The target is an SRPBCC family protein from Pseudoalteromonas.

Target sequence: MAIDIVVTQSFACEPEIVLNTLSEHQHLDRFFNASFTVLPSHAHYTRRQVSMLGYRFIERVEQVDPFTLNYHIEGDGPVNHHRASINVTPSETGCLLVYSIHCQAKWWQPSWLLQAIIRHDLTQALHKLKELCDAC

Its binding site is a largely hydrophobic helical stretch and the neighboring loops, with several tryptophans among them. The binder is a 65-residue minibinder, built as an opening loop followed by two helices.

Starting sequence: DEDEDEVIELDDEEYREAMKFYALVQRMKRELRDKLSEAELRAMLKEMFSRLRERLLRRKRRKKR

This is the structural model for those sequences.
Amino acid sequence: MAIDIVVTQSFACEPEIVLNTLSEHQHLDRFFNASFTVLPSHAHYTRRQVSMLGYRFIERVEQVDPFTLNYHIEGDGPVNHHRASINVTPSETGCLLVYSIHCQAKWWQPSWLLQAIIRHDLTQALHKLKELCDAC
Amino acid sequence: DEDEDEVIELDDEEYREAMKFYALVQRMKRELRDKLSEAELRAMLKEMFSRLRERLLRRKRRKKR
């Protein structure tokens, strides 16, 4: 069962501030209910171990252009085929972030519940991110 | 399948309840895997999640008054 979620958040700061903050992988617990450990990685991407809700899994993160971070779960994780894209572009008053998540529910997981949980987590994380970045 | 397309927004209390429920289901799936057929387990979990959905929707209706 496919899940597609898009959440947006406006910022009053420059896009670089938002993207640099999100690239501090070891400090993402400021925004998400998870812990993050950066792993030895390839020159072209970052691998991070994520521990959340009793799951431990690995995400591969790549900045694919100056405005976009993509990441996906390598191997087994809490959901199937999870991938995400974070795009941060200039606006007249700062910047606009668009966070897209695509995944598939495992057979025991209702899509309505996963969508509700993920949307809540993203919304809270983006509010915290905005408060931090805009205070700079 | 119309219910699967419906977006439910959770407040913080509902989110915590859903997370506790999710954890309970994970434990039950693990403990019952050897005692039930896959079809029986699927039916039981579907019923449990349906009951959770009904409870959350009833709560939201009460808060709208």
């Amino acid at each position: 069962m496919a899940i597609d979620i898009v959440v947006t958040q406006s910022f009053a700061c420059e896009p670089e501030i938002v993207l640099n903050t999100l690239s501090e992988h070891q400090h993402l617990d400021r925004f998400f209910n998870a812990s993050f450990t950066v792993l030895p990685s390839h020159a072209h991407y970052t691998r991070r171990q994520v521990s959340m809700l009793g799951y431990r899994f690995i995400e591969r993160v790549e900045q694919v252009d100056p405005f976009t971070l993509n990441y996906h779960i390598e191997g087994d994780g809490p959901v199937n085929h999870h991938r995400a894209s974070i795009n941060v572009t200039p606006s007249e008053t700062g910047c606009l972030l668009v966070y897209s998540i695509h995944c598939q529910a495992k057979w025991w997981q209702p899509s309505w519940l996963l969508q509700a949980i993920i949307r809540h987590d993203l919304t809270q994380a983006l509010h915290k991110l905005k408060e931090l970045c805009d205070a700079c | 399948d119309e219910d699967e397309d419906e977006v439910i927004e959770l407040d913080d209390e509902e989110y915590r309840e859903a997370m506790k429920f999710y954890a309970l289901v994970q434990r039950m799936k693990r403990e019952l895997r050897d005692k039930l057929s896959e079809a029986e387990l699927r039916a039981m979990l579907k019923e449990m999640f349906s009951r959770l959905r009904e409870r959350l929707l009833r709560r939201k209706r009460r808060k709208k008054r």

All structures and binding outcomes here come from prediction, not measurement. Each trial alters the template, meaning the best design so far, and its substitutions carry forward only if it improves on that design. Substitutions are always in the binder. Residues numbered above 65 are the target's, and lower-numbered target residues are marked as such.

## Trial 1: D12P, Y22F, R42H

In the first helix, D12 hydrogen-bonds to H120 and Q124, and Y22 to Q109; in the second, R42 rests on W107. The predicted outcome of replacing them is a loss of binding. F22 gains hydrophobic neighbors and H42 retains W107, but those hydrogen bonds disappear, which may explain the loss.

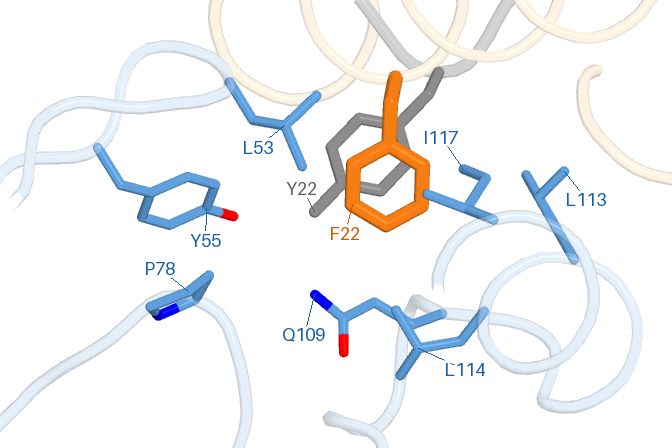
Y22F near target Q109, L114 and I117, with the old side chain gray, the new one orange and target residues blue. In every panel, a dashed line is a polar contact in that particular model; a bond that most other predictions lack is treated as absent in the text.

## Trial 2: R42Y, L52K

On the second helix, R42 touches W107, while L52 touches W112 and L113. Swap in tyrosine and lysine, and the design is expected to bind much like the template. Y42 keeps W107 and K52 keeps only W112, perhaps because lysine's carbon chain partly stands in for leucine.

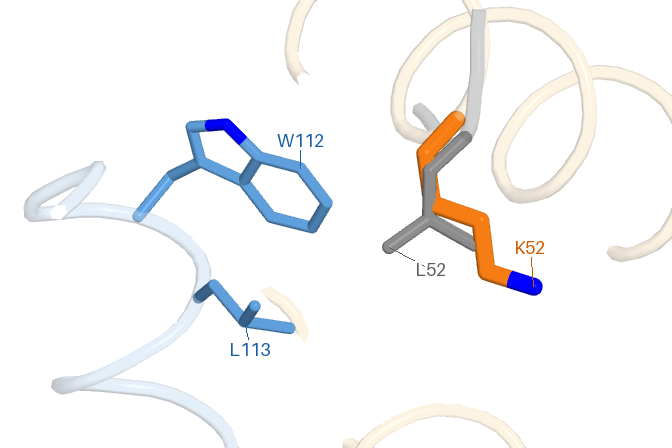
L52K beside target W112 and L113.

## Trial 3: F49Y, L56V

On the same helix, F49 lies against P110 and L113, and L56 against W112. Compared with the template, the computed outcome is a wash. Y49 adds a hydrogen bond to the W108 backbone, while the shorter V56 loses W112. The effects may cancel, or both may be small.

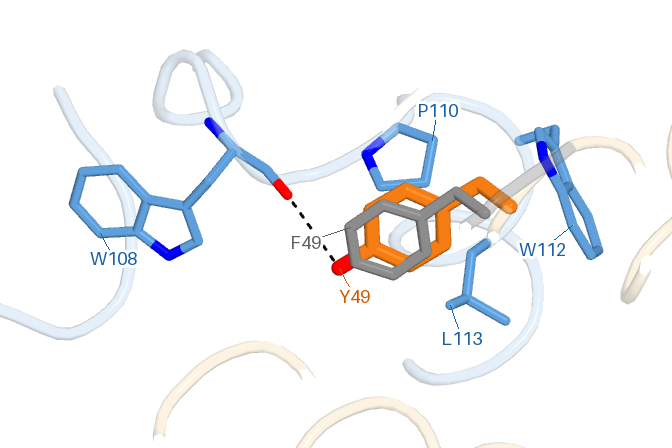
F49Y among target W108, P110 and L113.

## Trial 4: D11Y, Y15W

Loop residue D11 grazes H120. Y15, in the first helix, sits against I117, H120 and D121 and hydrogen-bonds to D121. Against the template, this pair is predicted to lose heavily. No reliable bound arrangement emerges, so new contacts cannot be read. Tryptophan's bulk and lack of a hydroxyl are plausible causes, though D11Y may contribute.

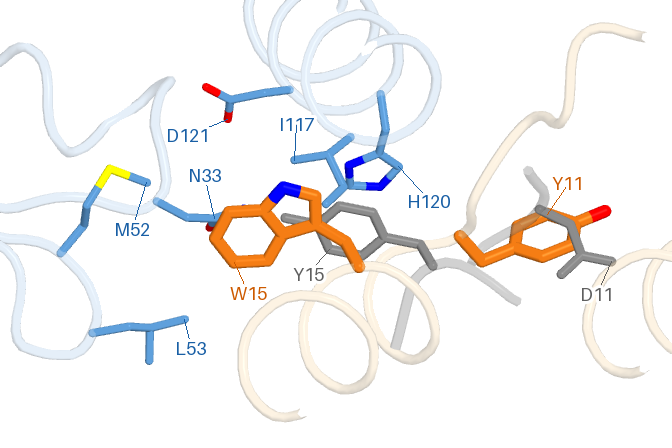
Y15W and D11Y with target I117, H120 and D121.

## Trial 5: L41D, R42E

L41 and R42 both meet W107 from the second helix. With acids in their place, the modelled binder falls far short of the template. Both still touch W107, so the contacts do not explain the drop. Adjacent negative charges are probably poor partners for an electron-rich aromatic ring, and costly to shield from water.

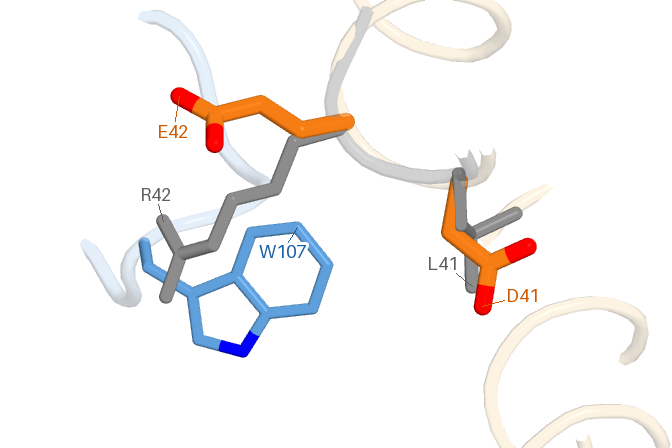
L41D and R42E beside target W107.

## Trial 6: Y22W, A23H, E38R

Y22 hydrogen-bonds to Q109, while its neighbor A23 and the second helix's E38 have no lasting target partner. The predicted outcome is a gain in binding, and this becomes the template. W22 hydrogen-bonds to the backbone of target L53 and nestles among that residue, Q109, L114 and I117. H23 also reaches target L53, and R38 reaches W107. Tryptophan plausibly suits this hollow by pairing a broad ring with a hydrogen-bond donor, but any of the three substitutions could be responsible.

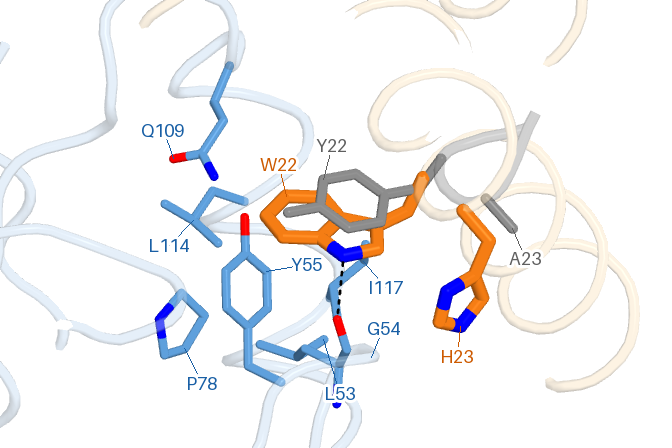
Y22W and A23H near target L53, Q109, L114 and I117.

## Trial 7: W22H, F49P

W22 spans target L53, Q109, L114 and I117, and F49 covers P110 and L113. Swap in histidine and proline, and predicted binding ends up far weaker. H22 keeps the backbone hydrogen bond but otherwise meets only I117, and P49 loses L113. Reduced packing and a proline disturbing the second helix are both likely costs.

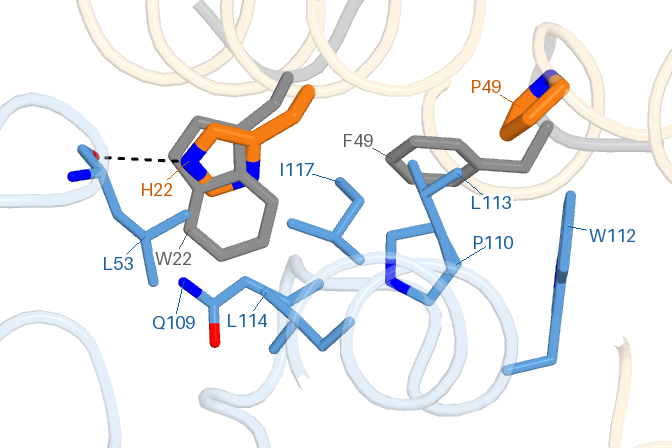
W22H and F49P with target L53, P110, L113 and I117.

## Trial 8: L10I, M19I, H23F

Loop residue L10 touches A116. On the first helix, M19 touches target L53 and I117, and H23 also meets that leucine. The computed result, relative to the template, is a draw. I10 adds H120 and F23 adds target G54, while I19 loses target L53. Hydrophobic replacements seem to redistribute the packing without improving it.

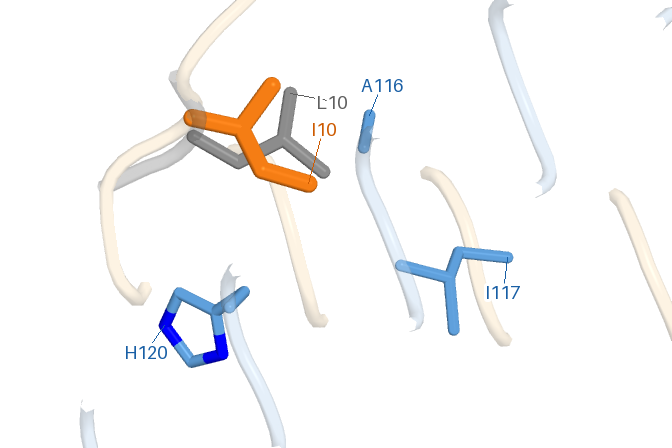
L10I beside target A116, I117 and H120.

## Trial 9: Q26L, K29V

Farther along the first helix, Q26 hydrogen-bonds to target Y55 and W108, and K29 lies across W107 and W108. Against the template, this pair is predicted to win, and it carries forward. L26 contacts target G54, Y55 and W108, and V29 keeps W108. The binder's W22 and V25 now reach W108 too, and R30 hydrogen-bonds to the backbone of target G54. This aromatic patch apparently rewards nonpolar cover enough to repay the lost hydrogen bonds.

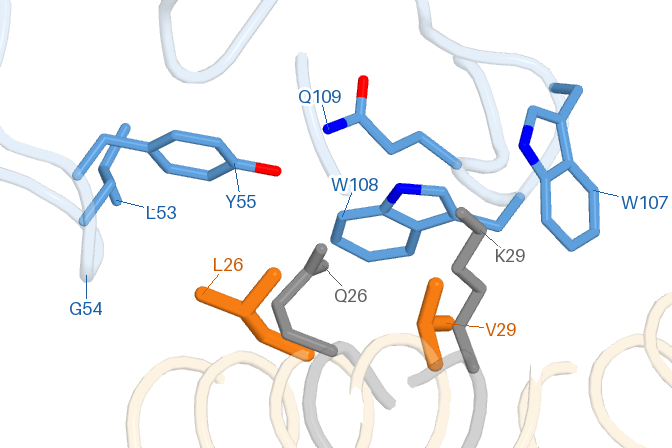
Q26L and K29V near target G54, Y55, W107 and W108.

## Trial 10: W22Y, V29Y

W22 bridges target L53, W108, Q109, L114 and I117, while V29 touches W108. With tyrosines at both positions, the binder matches the template in predicted binding. Y22 preserves the backbone hydrogen bond but loses W108 and Q109, and Y29 adds W107. Tyrosine can probably do much of tryptophan's job here.

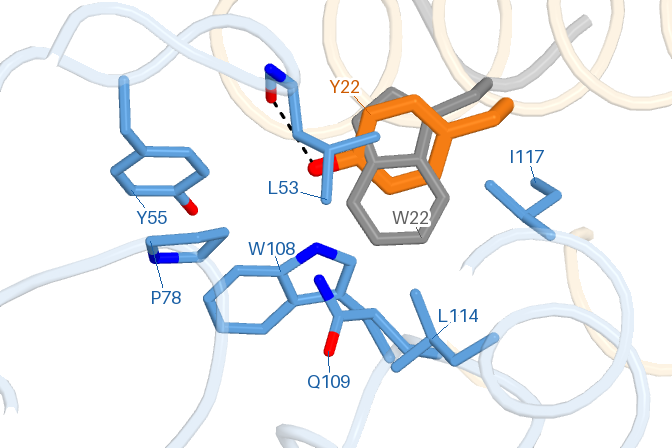
W22Y among target L53, W108, L114 and I117.

## Trial 11: L10G, L26F, R30Q

L10 touches A116, L26 covers target G54, Y55 and W108, and R30 bonds to that glycine's backbone. The computed outcome is a large loss of binding, with no dependable placement on the target. Glycine may loosen the loop, phenylalanine may crowd the patch, or glutamine may miss the bond; the causes cannot be separated.

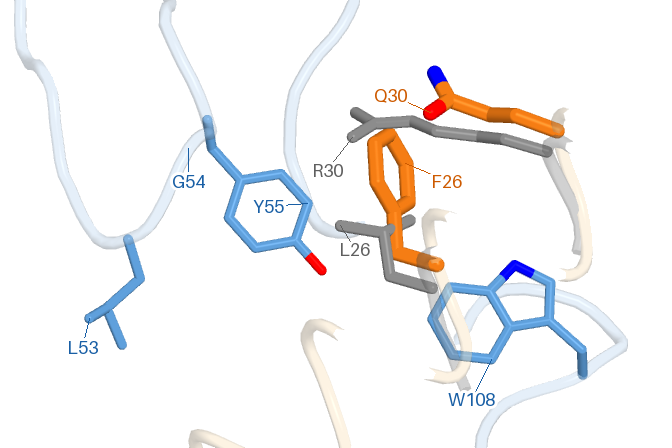
L26F and R30Q with target G54, Y55 and W108.

## Trial 12: V29I, R53G

V29 touches W108, and the binder's R53 leans on W112 from the second helix. Make these swaps and the expected result is a weaker binder. I29 retains W108, although L26 loses it, and the new glycine hardly reaches W112. Glycine probably both uncovers that tryptophan and softens the helix, though V29I may share the blame.

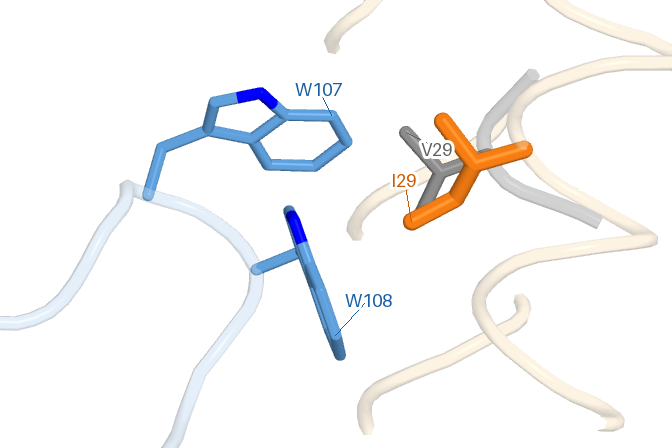
V29I beside target W107 and W108.

## Trial 13: R30Y, L52F, L56M

R30 bonds to target G54, L52 touches W112 and L113, and L56 touches W112. Next to the template, the predicted outcome is a wash. Y30 loses the bond, F52 keeps only W112, and M56 just brushes it. New contacts from the binder's L10 and A18 to I117 may compensate, and the R30 bond looks dispensable.

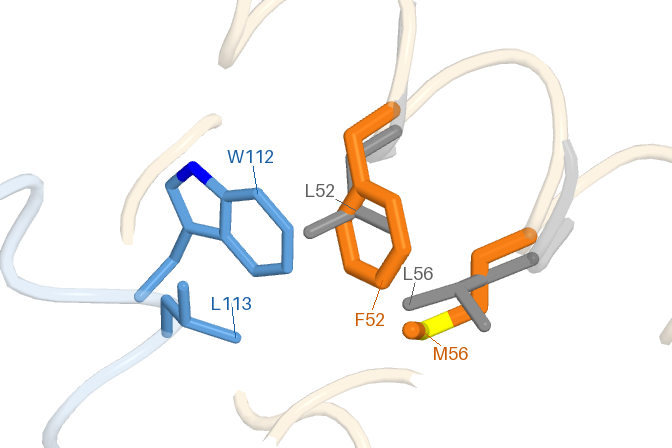
L52F and L56M beside target W112 and L113.

## Trial 14: I8M, M19D

I8 touches W112 from the loop, and M19 lies against target L53 and I117. This pair is expected to lose to the template by a wide margin. M8 keeps W112, but D19 loses I117 and scarcely meets target L53, while W22 loses its backbone hydrogen bond. A charge between hydrophobic side chains is the likelier culprit.

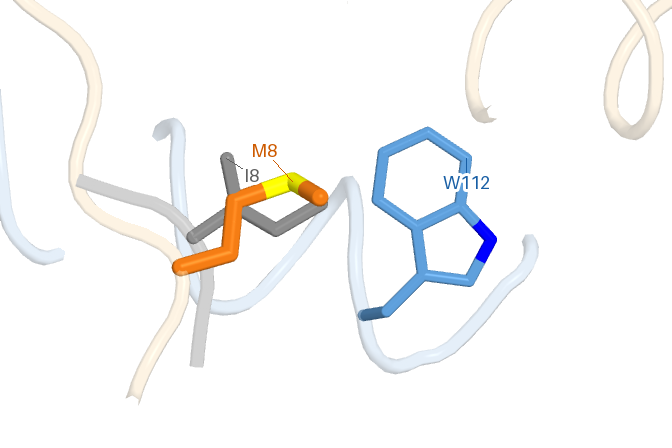
I8M beside target W112.

## Trial 15: L10N, L41F, R42Q

L10 rests on A116, and L41 and R42 on W107. With all three replaced, the binder greatly underperforms the template in the prediction, and its position on the target is uncertain. As in trial 11, position 10 loses its hydrophobic side chain, suggesting that it anchors the loop, although neither trial isolates it.

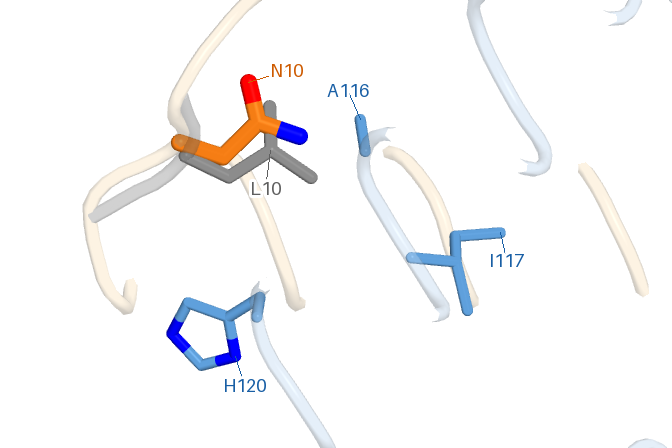
L10N with target A116, I117 and H120.

## Trial 16: V25I, L26A

V25 and L26 both touch W108 from the first helix, and L26 also covers target G54 and Y55. The modelled outcome is a loss of binding. I25 and A26 reach only W108, and R30 loses its hydrogen bond. Alanine is probably too short to span the patch.

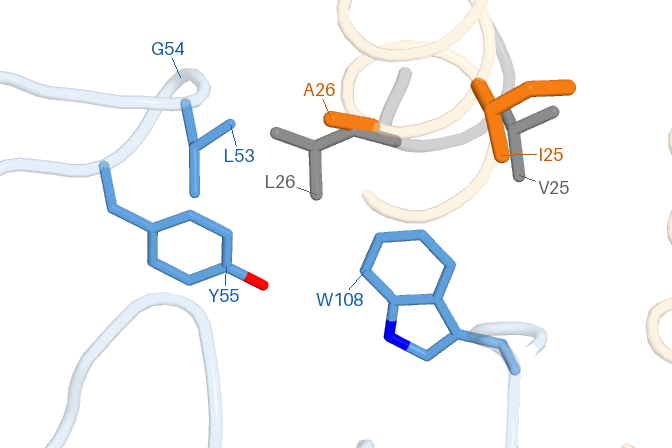
L26A and V25I near target G54, Y55 and W108.

## Trial 17: V29W, L41F

V29 meets W108, and L41 meets W107. Swap in aromatics and the design is predicted to bind more weakly. Each new ring touches both tryptophans, but the binder's W22 and F49 lose contact with W108. The added bulk may displace better packing elsewhere.

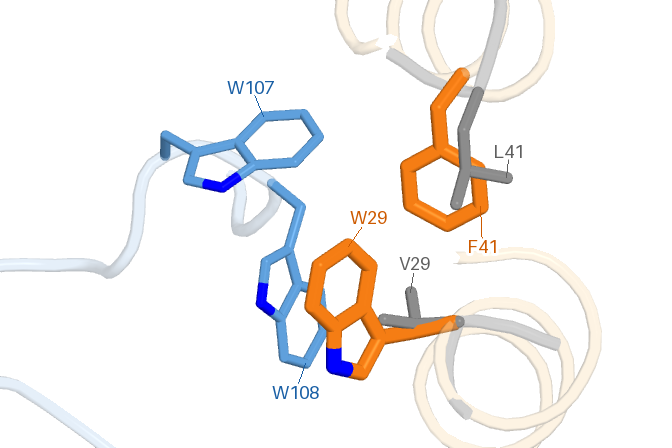
V29W and L41F beside target W107 and W108.

## Trial 18: L45A, R59A

On the second helix, L45 now only skims W108, and R59 makes no persistent contact with the target. Compared with the template, the predicted outcome is a gain, and both substitutions are kept. The alanines add no contacts themselves, but V29 now reaches W107. Contacts explain little here; alanine may stabilize the helix or give the target's tryptophans room to settle.

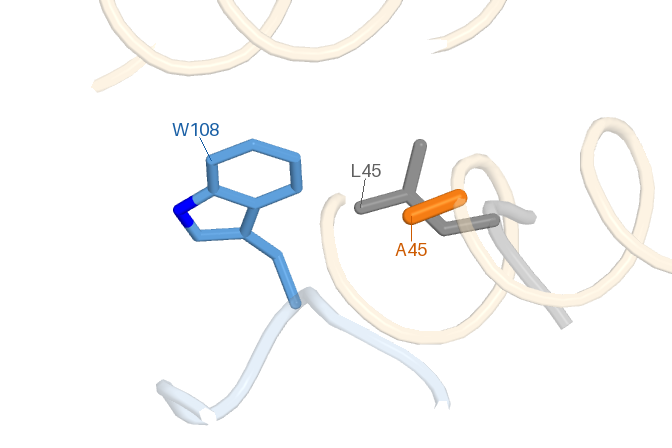
L45A beside target W108.

## The resulting design

The best design comes from trial 18 and carries Y22W, A23H, Q26L, K29V, E38R, L45A and R59A. It is predicted to bind far better than the start, with a confidently modelled interface.

Final sequence: DEDEDEVIELDDEEYREAMKFWHLVLRMVRELRDKLSRAELRAMAKEMFSRLRERLLRAKRRKKR

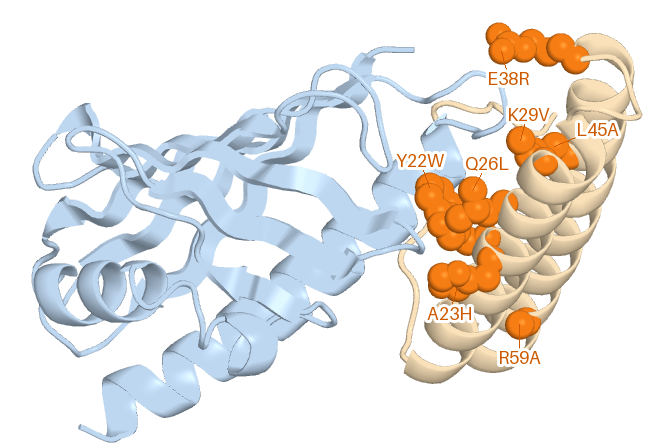
The whole final complex, with the target pale blue, the binder pale orange and side chains that differ from the start as orange spheres.

## What this target wants

The predictions favor well-fitted nonpolar cover with a few hydrogen bonds, though every trial combines substitutions, so preferences at single positions remain inferences. Along the target's helix and its L53, they favor leucine or isoleucine at binder position 10, tyrosine at 15 bonding to D121, a hydrophobic residue at 19, and a large aromatic donor, tryptophan or tyrosine, at 22.

Around target Y55, W107 and W108, the favored combination is leucine at binder positions 26 and 41, valine at 25 and 29, arginine at 38 and alanine at 45. Phenylalanine or tyrosine at 49 covers P110 and L113. Binder positions 8, 52, 53 and 56 surround W112, with 52 and 56 fairly tolerant of change.

The predictions argue against acids at 19 or at 41 and 42 together, glycine or proline in the second helix, glycine or asparagine at 10, and much smaller side chains at 22 or 26. Extra bulk also calls for care: tryptophan at 15, phenylalanine at 26 and paired large rings at 29 and 41 all appear in designs expected to bind more weakly.